Side-chain changes in a nanobody against a rice small heat shock protein

The target is the sHSP domain of the 21.9 kDa heat shock protein from Oryza sativa subsp. japonica.

Target sequence: EPAAVALARCDWKETPEAHVVTVDVPGVRRGDVRVEVDEASRVLRVSGERRRAGAAEEEEGERDGVRWHRAERAAGRFWRRFRMPPGADVGRVAARLDDGVLTVTVPKVPGHRGREPRVVAID

Starting nanobody (VHH), numbered sequentially along the chain: QWQLVESGGGLVQAGGSLRLSCTASGFTVSTVWIGWYRQTAGNEREWVAIIYPSGSTRYADSVKGRFTISRDNAKNTVYLQMNSLKPEDTAVYYCAAFDPISLKKSWGQGTPVTVSS

Co-folded model of the target and the binder:
Amino acid sequence: EPAAVALARCDWKETPEAHVVTVDVPGVRRGDVRVEVDEASRVLRVSGERRRAGAAEEEEGERDGVRWHRAERAAGRFWRRFRMPPGADVGRVAARLDDGVLTVTVPKVPGHRGREPRVVAID
Amino acid sequence: QWQLVESGGGLVQAGGSLRLSCTASGFTVSTVWIGWYRQTAGNEREWVAIIYPSGSTRYADSVKGRFTISRDNAKNTVYLQMNSLKPEDTAVYYCAAFDPISLKKSWGQGTPVTVSS
Repeated sequence: EPAAVALARCDWKETPEAHVVTVDVPGVRRGDVRVEVDEASRVLRVSGERRRAGAAEEEEGERDGVRWHRAERAAGRFWRRFRMPPGADVGRVAARLDDGVLTVTVPKVPGHRGREPRVVAID
Repeated sequence: QWQLVESGGGLVQAGGSLRLSCTASGFTVSTVWIGWYRQTAGNEREWVAIIYPSGSTRYADSVKGRFTISRDNAKNTVYLQMNSLKPEDTAVYYCAAFDPISLKKSWGQGTPVTVSS
């Protein structure tokens, strides 16, 4: 049985007030997702586990009357981590799970001078 | 829907004190980030202080030790106690609320503070 770690799809945007990370976690219950912060490293970790469909059937072979014609849904553990820049206040993270999307909001330290993103030309 | 009303501004001599109030309606002040900002003519608004739902606070270096932000949940009001005022504290003071989940942001109309030398 694989212990594969899948990367959940996510977006990370920065507003004047906060860094906002949204993570697609379809079908994941609140009790199966975790948001952790290591304040020393400034790393935000999102992790969890999608409930494994058919895991018991795989260990016991095919169950009575069950045939998989297609099994494409992600299963197993997943995580993403994000190193927050110095202006992010990693001690005051807010998180909410709605409709299979986890939103994690990290306030920016007010008045902290942030780096302006540089647009790189594409030929 | 969300409304913030500042009060308590006025004219005060240097070294004096004022307490600004920011009363909210349409939301609960203990569930959002509430900050005080100030603005002088021709300049961008400058952050002064912020209080988080947990009750923890942060202050701009220019006001640290002189200003105190606090919250009264029963009155749905946030205060800025300004002590040891200096002429450079002269500005229009605004409170602002930010919901970290919905990303909704709202400003008050501002209350002017003048500190005479």

Every structure and binding outcome described here is predicted by computation, and none has been measured.

1. R58I, in CDR2 of the starting nanobody, is predicted to be beneficial. The arginine forms a salt bridge with target D89 but also lies near the positive charge of target R92. Isoleucine gives up the salt bridge and rests against target P110. Relief from repulsion, together with a nonpolar contact on the proline ring, plausibly outweighs the lost ion pair. This candidate becomes the running best.

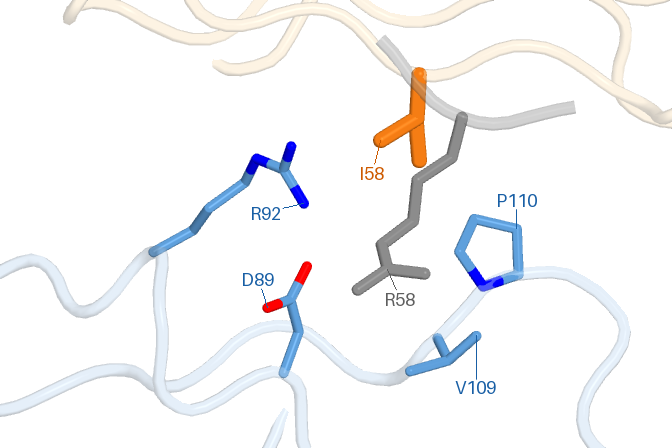
R58I near target D89, R92, V109 and P110, with the old side chain in gray, the new one in orange and target residues in blue. Only one of the repeated predictions is pictured each time, with dashes for its possible hydrogen bonds; the discussion ignores those that don't recur across predictions.

2. I50F, also in CDR2, is computed to be strongly unfavorable relative to the running best. I50 only grazes target P110, and with phenylalanine there the nanobody cannot be placed reliably on the target. A light contact need not mean spare room: the position may depend on the shape of isoleucine. I50 stays.

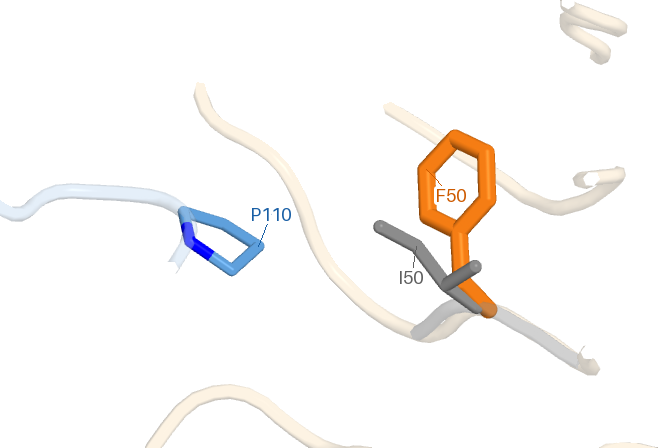
I50F beside target P110, with the variant superimposed on the earlier design's pose.

3. With W33F in CDR1, the modelled interaction gets much weaker. Tryptophan lies against target A18, T105 and P107, whereas the phenylalanine candidate has no dependable binding arrangement. The change preserves aromatic character, so the likely problem is that a single ring cannot cover the surface spanned by the larger indole. The running best keeps W33.

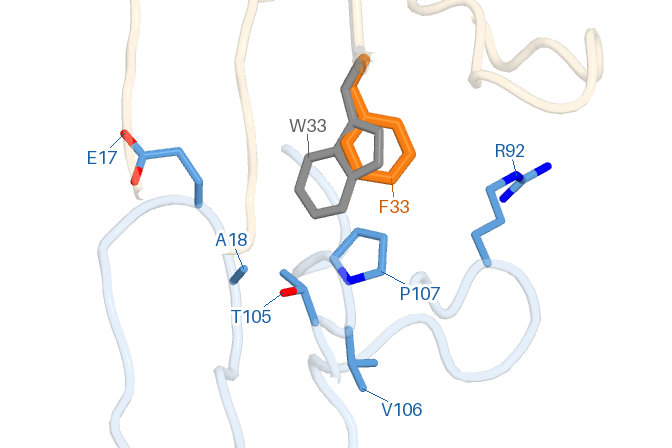
W33F overlaid on the earlier design's pose, near target E17, A18, T105 and P107.

4. P100S, in CDR3, is expected to hurt. Proline sits against target A94 and T105, and its backbone makes a hydrogen bond to T105. Serine preserves both interactions with T105 but loses A94, and binder W33 also loses touch with target A18. Proline probably supplies both nonpolar surface and a restraint on the shape of the loop, so the hydrogen bond is only part of its role. The change is dropped.

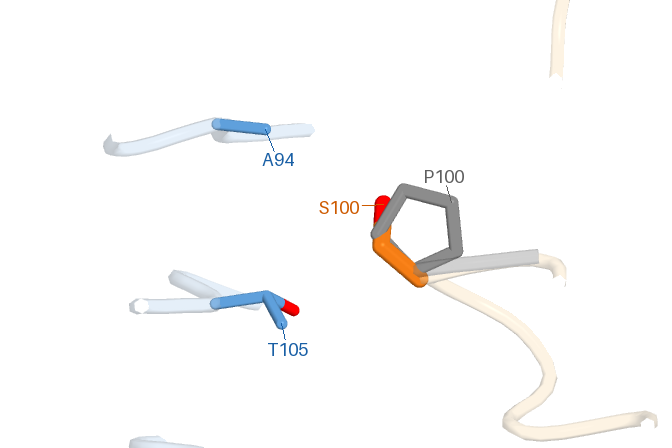
P100S with target A94 and T105.

5. The calculation strongly disfavors I101E, at the next CDR3 position. In the running best, isoleucine lies against target R96. Glutamate could in principle pair with that arginine, yet no trustworthy complex emerges. Arginine has a hydrocarbon stem as well as a charged tip, and this patch of target strand seems to suit a nonpolar partner. I101 is retained.

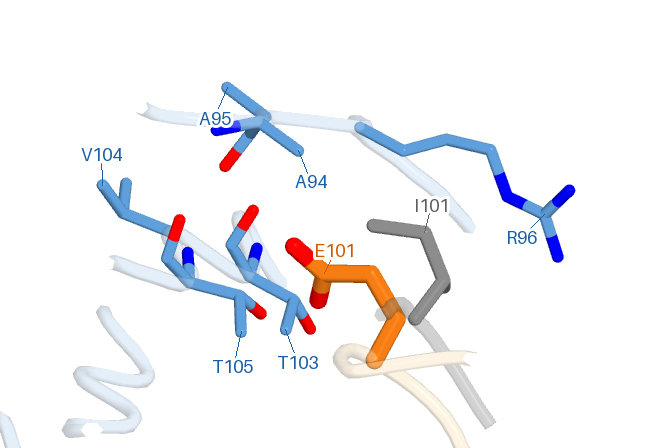
I101E placed on the earlier design's pose, near target A94, A95, R96, T103 and T105.

6. I58N, in CDR2, is predicted to be highly deleterious. Isoleucine meets the ring of target P110, while asparagine leaves the position of the nanobody uncertain. Asparagine is uncharged and roughly as large as isoleucine, but polar. This suggests that the gain from R58I involves more than removing a positive charge, and that nonpolar surface matters here. The running best keeps I58.

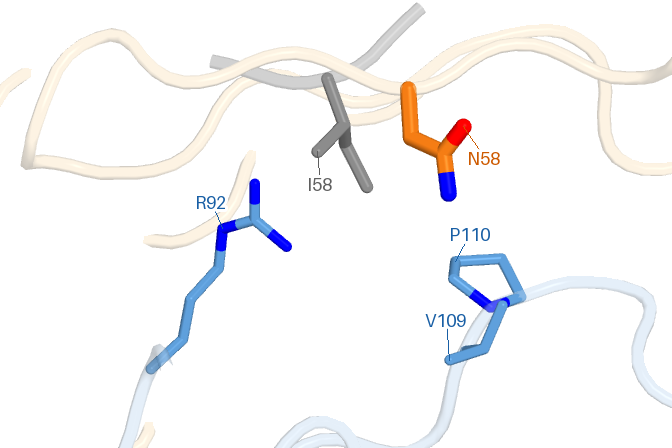
I58N with target R92, V109 and P110.

7. S56G, another CDR2 change, is computed to be unfavorable. Serine makes a hydrogen bond to target R92, and glycine is left with only a glancing contact there. The missing hydrogen bond is the simplest explanation, although glycine may also make the loop more flexible and so more costly to hold in place. S56 remains.

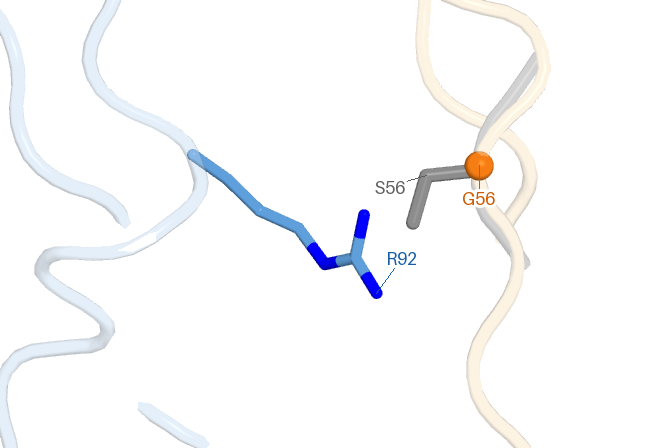
S56G next to target R92.

8. F98K, in CDR3, is expected to hurt considerably. The phenyl ring rests against target E17, and the lysine candidate yields no reliable placement despite offering an opposite charge. E17 already has a salt bridge with binder K105, so a further lysine may crowd positive charges together while removing a broad packing surface. The change is not carried forward.

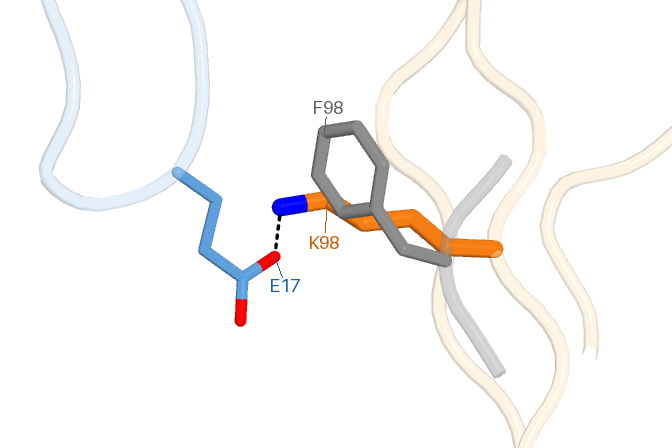
F98K next to target E17.

9. The modelled interaction becomes far weaker with I50L in CDR2. Isoleucine makes only marginal contact with target P110, and leucine gives no well-defined complex, so the contacts do not explain the size of the effect. The two residues are isomers, but isoleucine branches closer to the backbone. Since phenylalanine also lacks that branch, it may be needed to support neighboring binder side chains. I50 is kept.

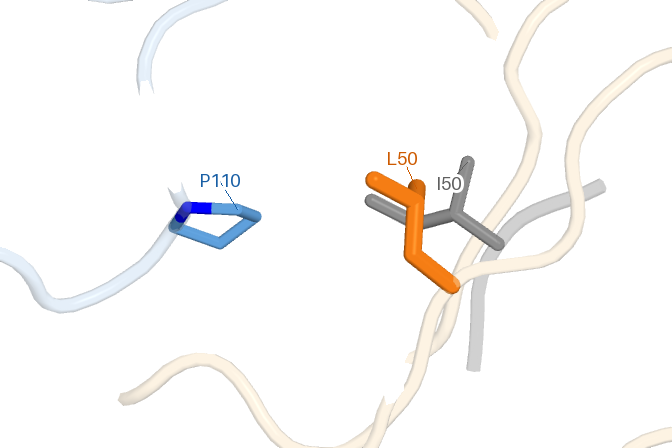
I50L beside target P110.

10. S56E, in CDR2, is disfavored by the calculation. The serine hydrogen bond to target R92 becomes a salt bridge, but binder Y52 loses its contact with target P107. Accommodating the longer glutamate may disturb the packing nearby, which shows why a new ion pair has to be judged together with its surroundings. Serine fares better than either glycine or glutamate and stays in the running best.

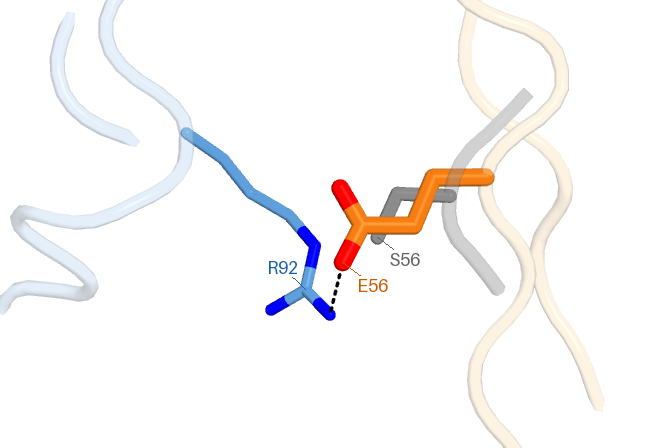
S56E with target R92.

11. K105H, in CDR3, is computed to be very unfavorable. Lysine both lies along target E17 and forms a salt bridge with it. With histidine, the prediction does not settle on a credible complex. Histidine is shorter and mostly uncharged near neutral pH, so it probably supplies neither the reach nor the charge that suits this glutamate. The binder keeps K105.

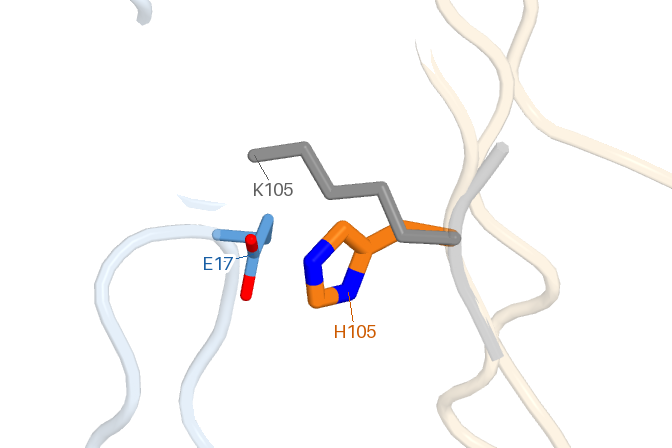
K105H with target E17.

12. Y52F, in CDR2, is predicted to be deleterious. Both rings sit against target R92 and P107, so the contacts do not account for the difference. The change removes only the hydroxyl group, which might matter through bound water or through the way the ring interacts with arginine, but these are conjectures. Y52 is retained.

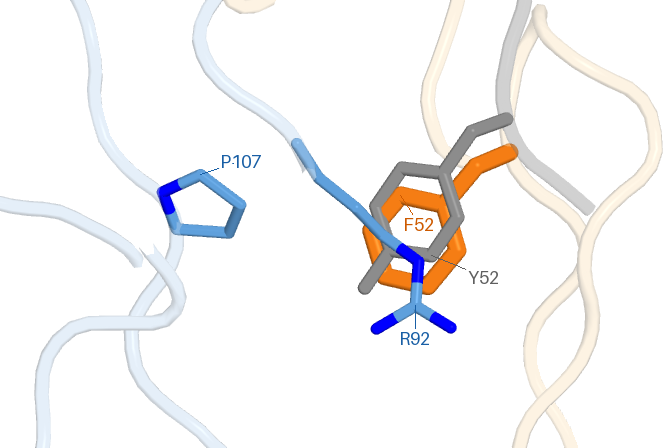
Y52F with target R92 and P107.

13. P53N, in CDR2, is expected to help. Neither proline nor asparagine touches the target consistently, but in CDR3, binder I101 gains a contact with target T103. The effect therefore appears indirect. Replacing proline frees the backbone and may let the loops seat differently, although the contacts do not reveal how. This candidate, carrying R58I+P53N, becomes the running best.

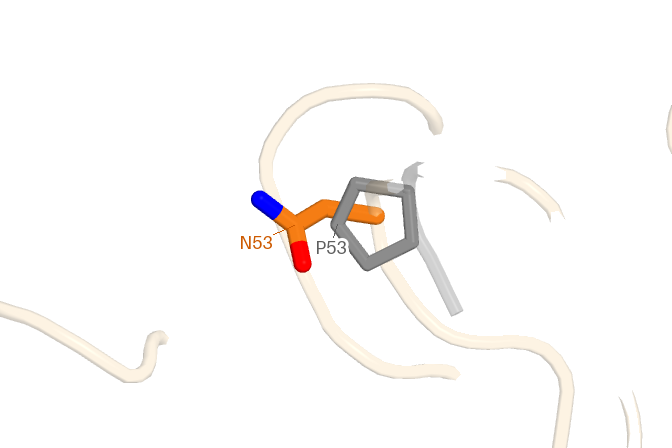
P53N in the binder, with no target residue near enough to be drawn.

14. I50F, now made alongside N53, is strongly disfavored by the calculation. Where isoleucine brushes target P110, phenylalanine has no persistent target contact, and binder I101 loses its contact with target T103. The bulky ring may shift the way the binding face meets the target. The similar outcome with either P53 or N53 suggests a constraint at position 50 itself, and isoleucine stays.

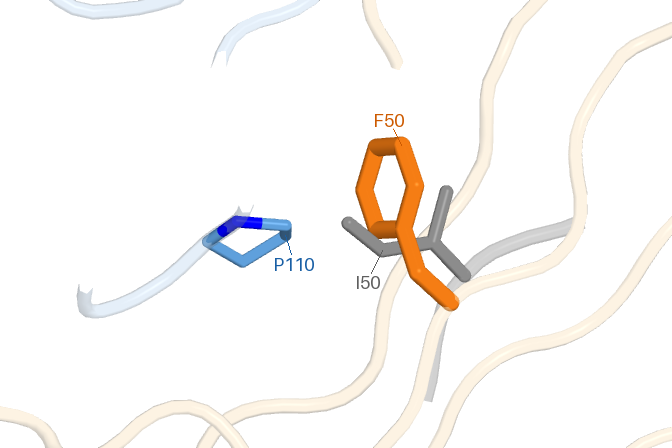
I50F with target P110.

15. W33M, in CDR1, makes the modelled interaction much weaker. Tryptophan spans target A18, T105 and P107, and the methionine candidate cannot be positioned with any certainty. Methionine is nonpolar but narrow and flexible. Taken with W33F, the result suggests that this surface needs the broad, rigid indole, and that hydrophobic character alone is insufficient. The running best is unchanged.

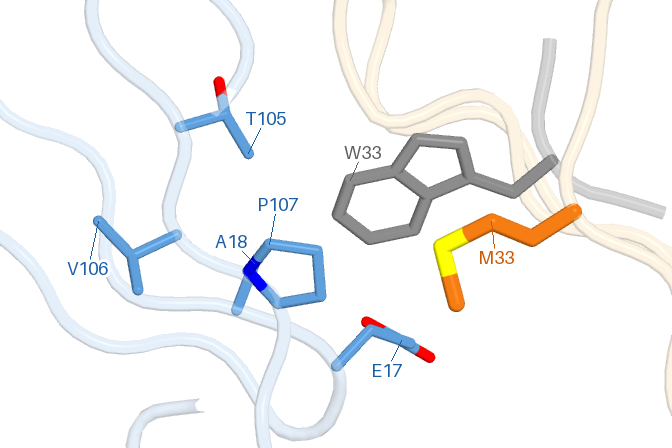
W33M near target E17, A18, T105, V106 and P107.

16. I101E, made in CDR3 of the design that carries N53, is predicted to be severely deleterious. Isoleucine here contacts target R96 and T103, while glutamate again gives no convincing bound arrangement. Pressing a carboxylate against these strands would strip it of water, a cost that the nearby arginine apparently does not repay. The change is set aside.

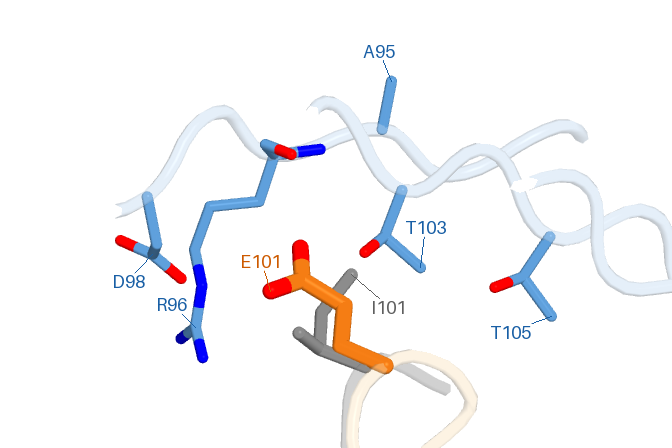
I101E superimposed on the earlier design's pose, near target A95, R96, D98, T103 and T105.

17. I101F, at the same CDR3 position, is computed to be favorable. Phenylalanine keeps the contacts with target R96 and T103 and also reaches A94 and A95, which isoleucine touches in the starting design but not in the running best. A larger, flat, nonpolar side chain probably covers more of this strand surface at once, a reading that also fits the poor outcomes with glutamate. The change is carried forward.

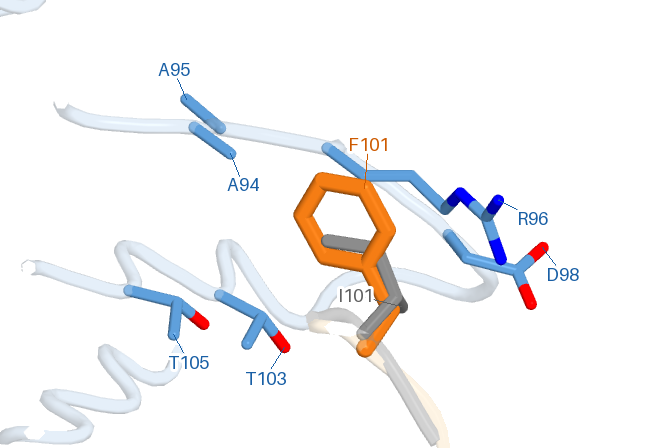
I101F near target A94, A95, R96, D98, T103 and T105.

The best design overall is R58I+P53N+I101F, and its predicted interaction is far more favorable than that of the starting nanobody. Its interface is modelled with confidence.

Its sequence: QWQLVESGGGLVQAGGSLRLSCTASGFTVSTVWIGWYRQTAGNEREWVAIIYNSGSTIYADSVKGRFTISRDNAKNTVYLQMNSLKPEDTAVYYCAAFDPFSLKKSWGQGTPVTVSS

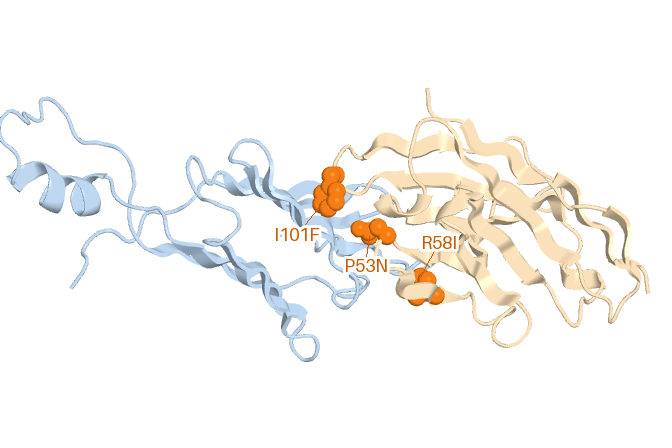
The whole final complex, with the target in pale blue, the binder in pale orange and the side chains changed by R58I+P53N+I101F as orange spheres.

Against this target, the predictions favor a binder that covers the strand surface and nearby prolines with closely fitting nonpolar and aromatic side chains. They prefer the large indole of W33 over target A18, T105 and P107, a tyrosine at position 52 against target R92 and P107, and a nonpolar I58 against target R92 and P110. In CDR3 they favor proline at position 100, with its backbone hydrogen bond to target T105, and phenylalanine at 101 across target A94, A95, R96 and T103.

The favored polar contacts center on target E17 and R92. E17 is best met by the ring of binder F98 together with the charge of K105, and R92 by a hydrogen bond from the small S56. In the final model, the backbone of binder T57 also forms a hydrogen bond to target R92, framework W47 rests on target P110 and bonds to its backbone, and binder L103 touches target V20, though no candidate tests these binder positions. Residues with little or no direct contact matter as well, with isoleucine preferred at binder position 50 and asparagine over proline at 53.

The predictions disfavor shrinking binder W33, reshaping I50, removing the Y52 hydroxyl or the P100 ring, placing a polar residue at 58, and giving up the S56 hydrogen bond or the K105 salt bridge. They also argue against adding a charge simply because the target has an opposite one nearby: glutamate at binder position 56 or 101 and lysine at 98 are all expected to bind less well than the uncharged residues they replace.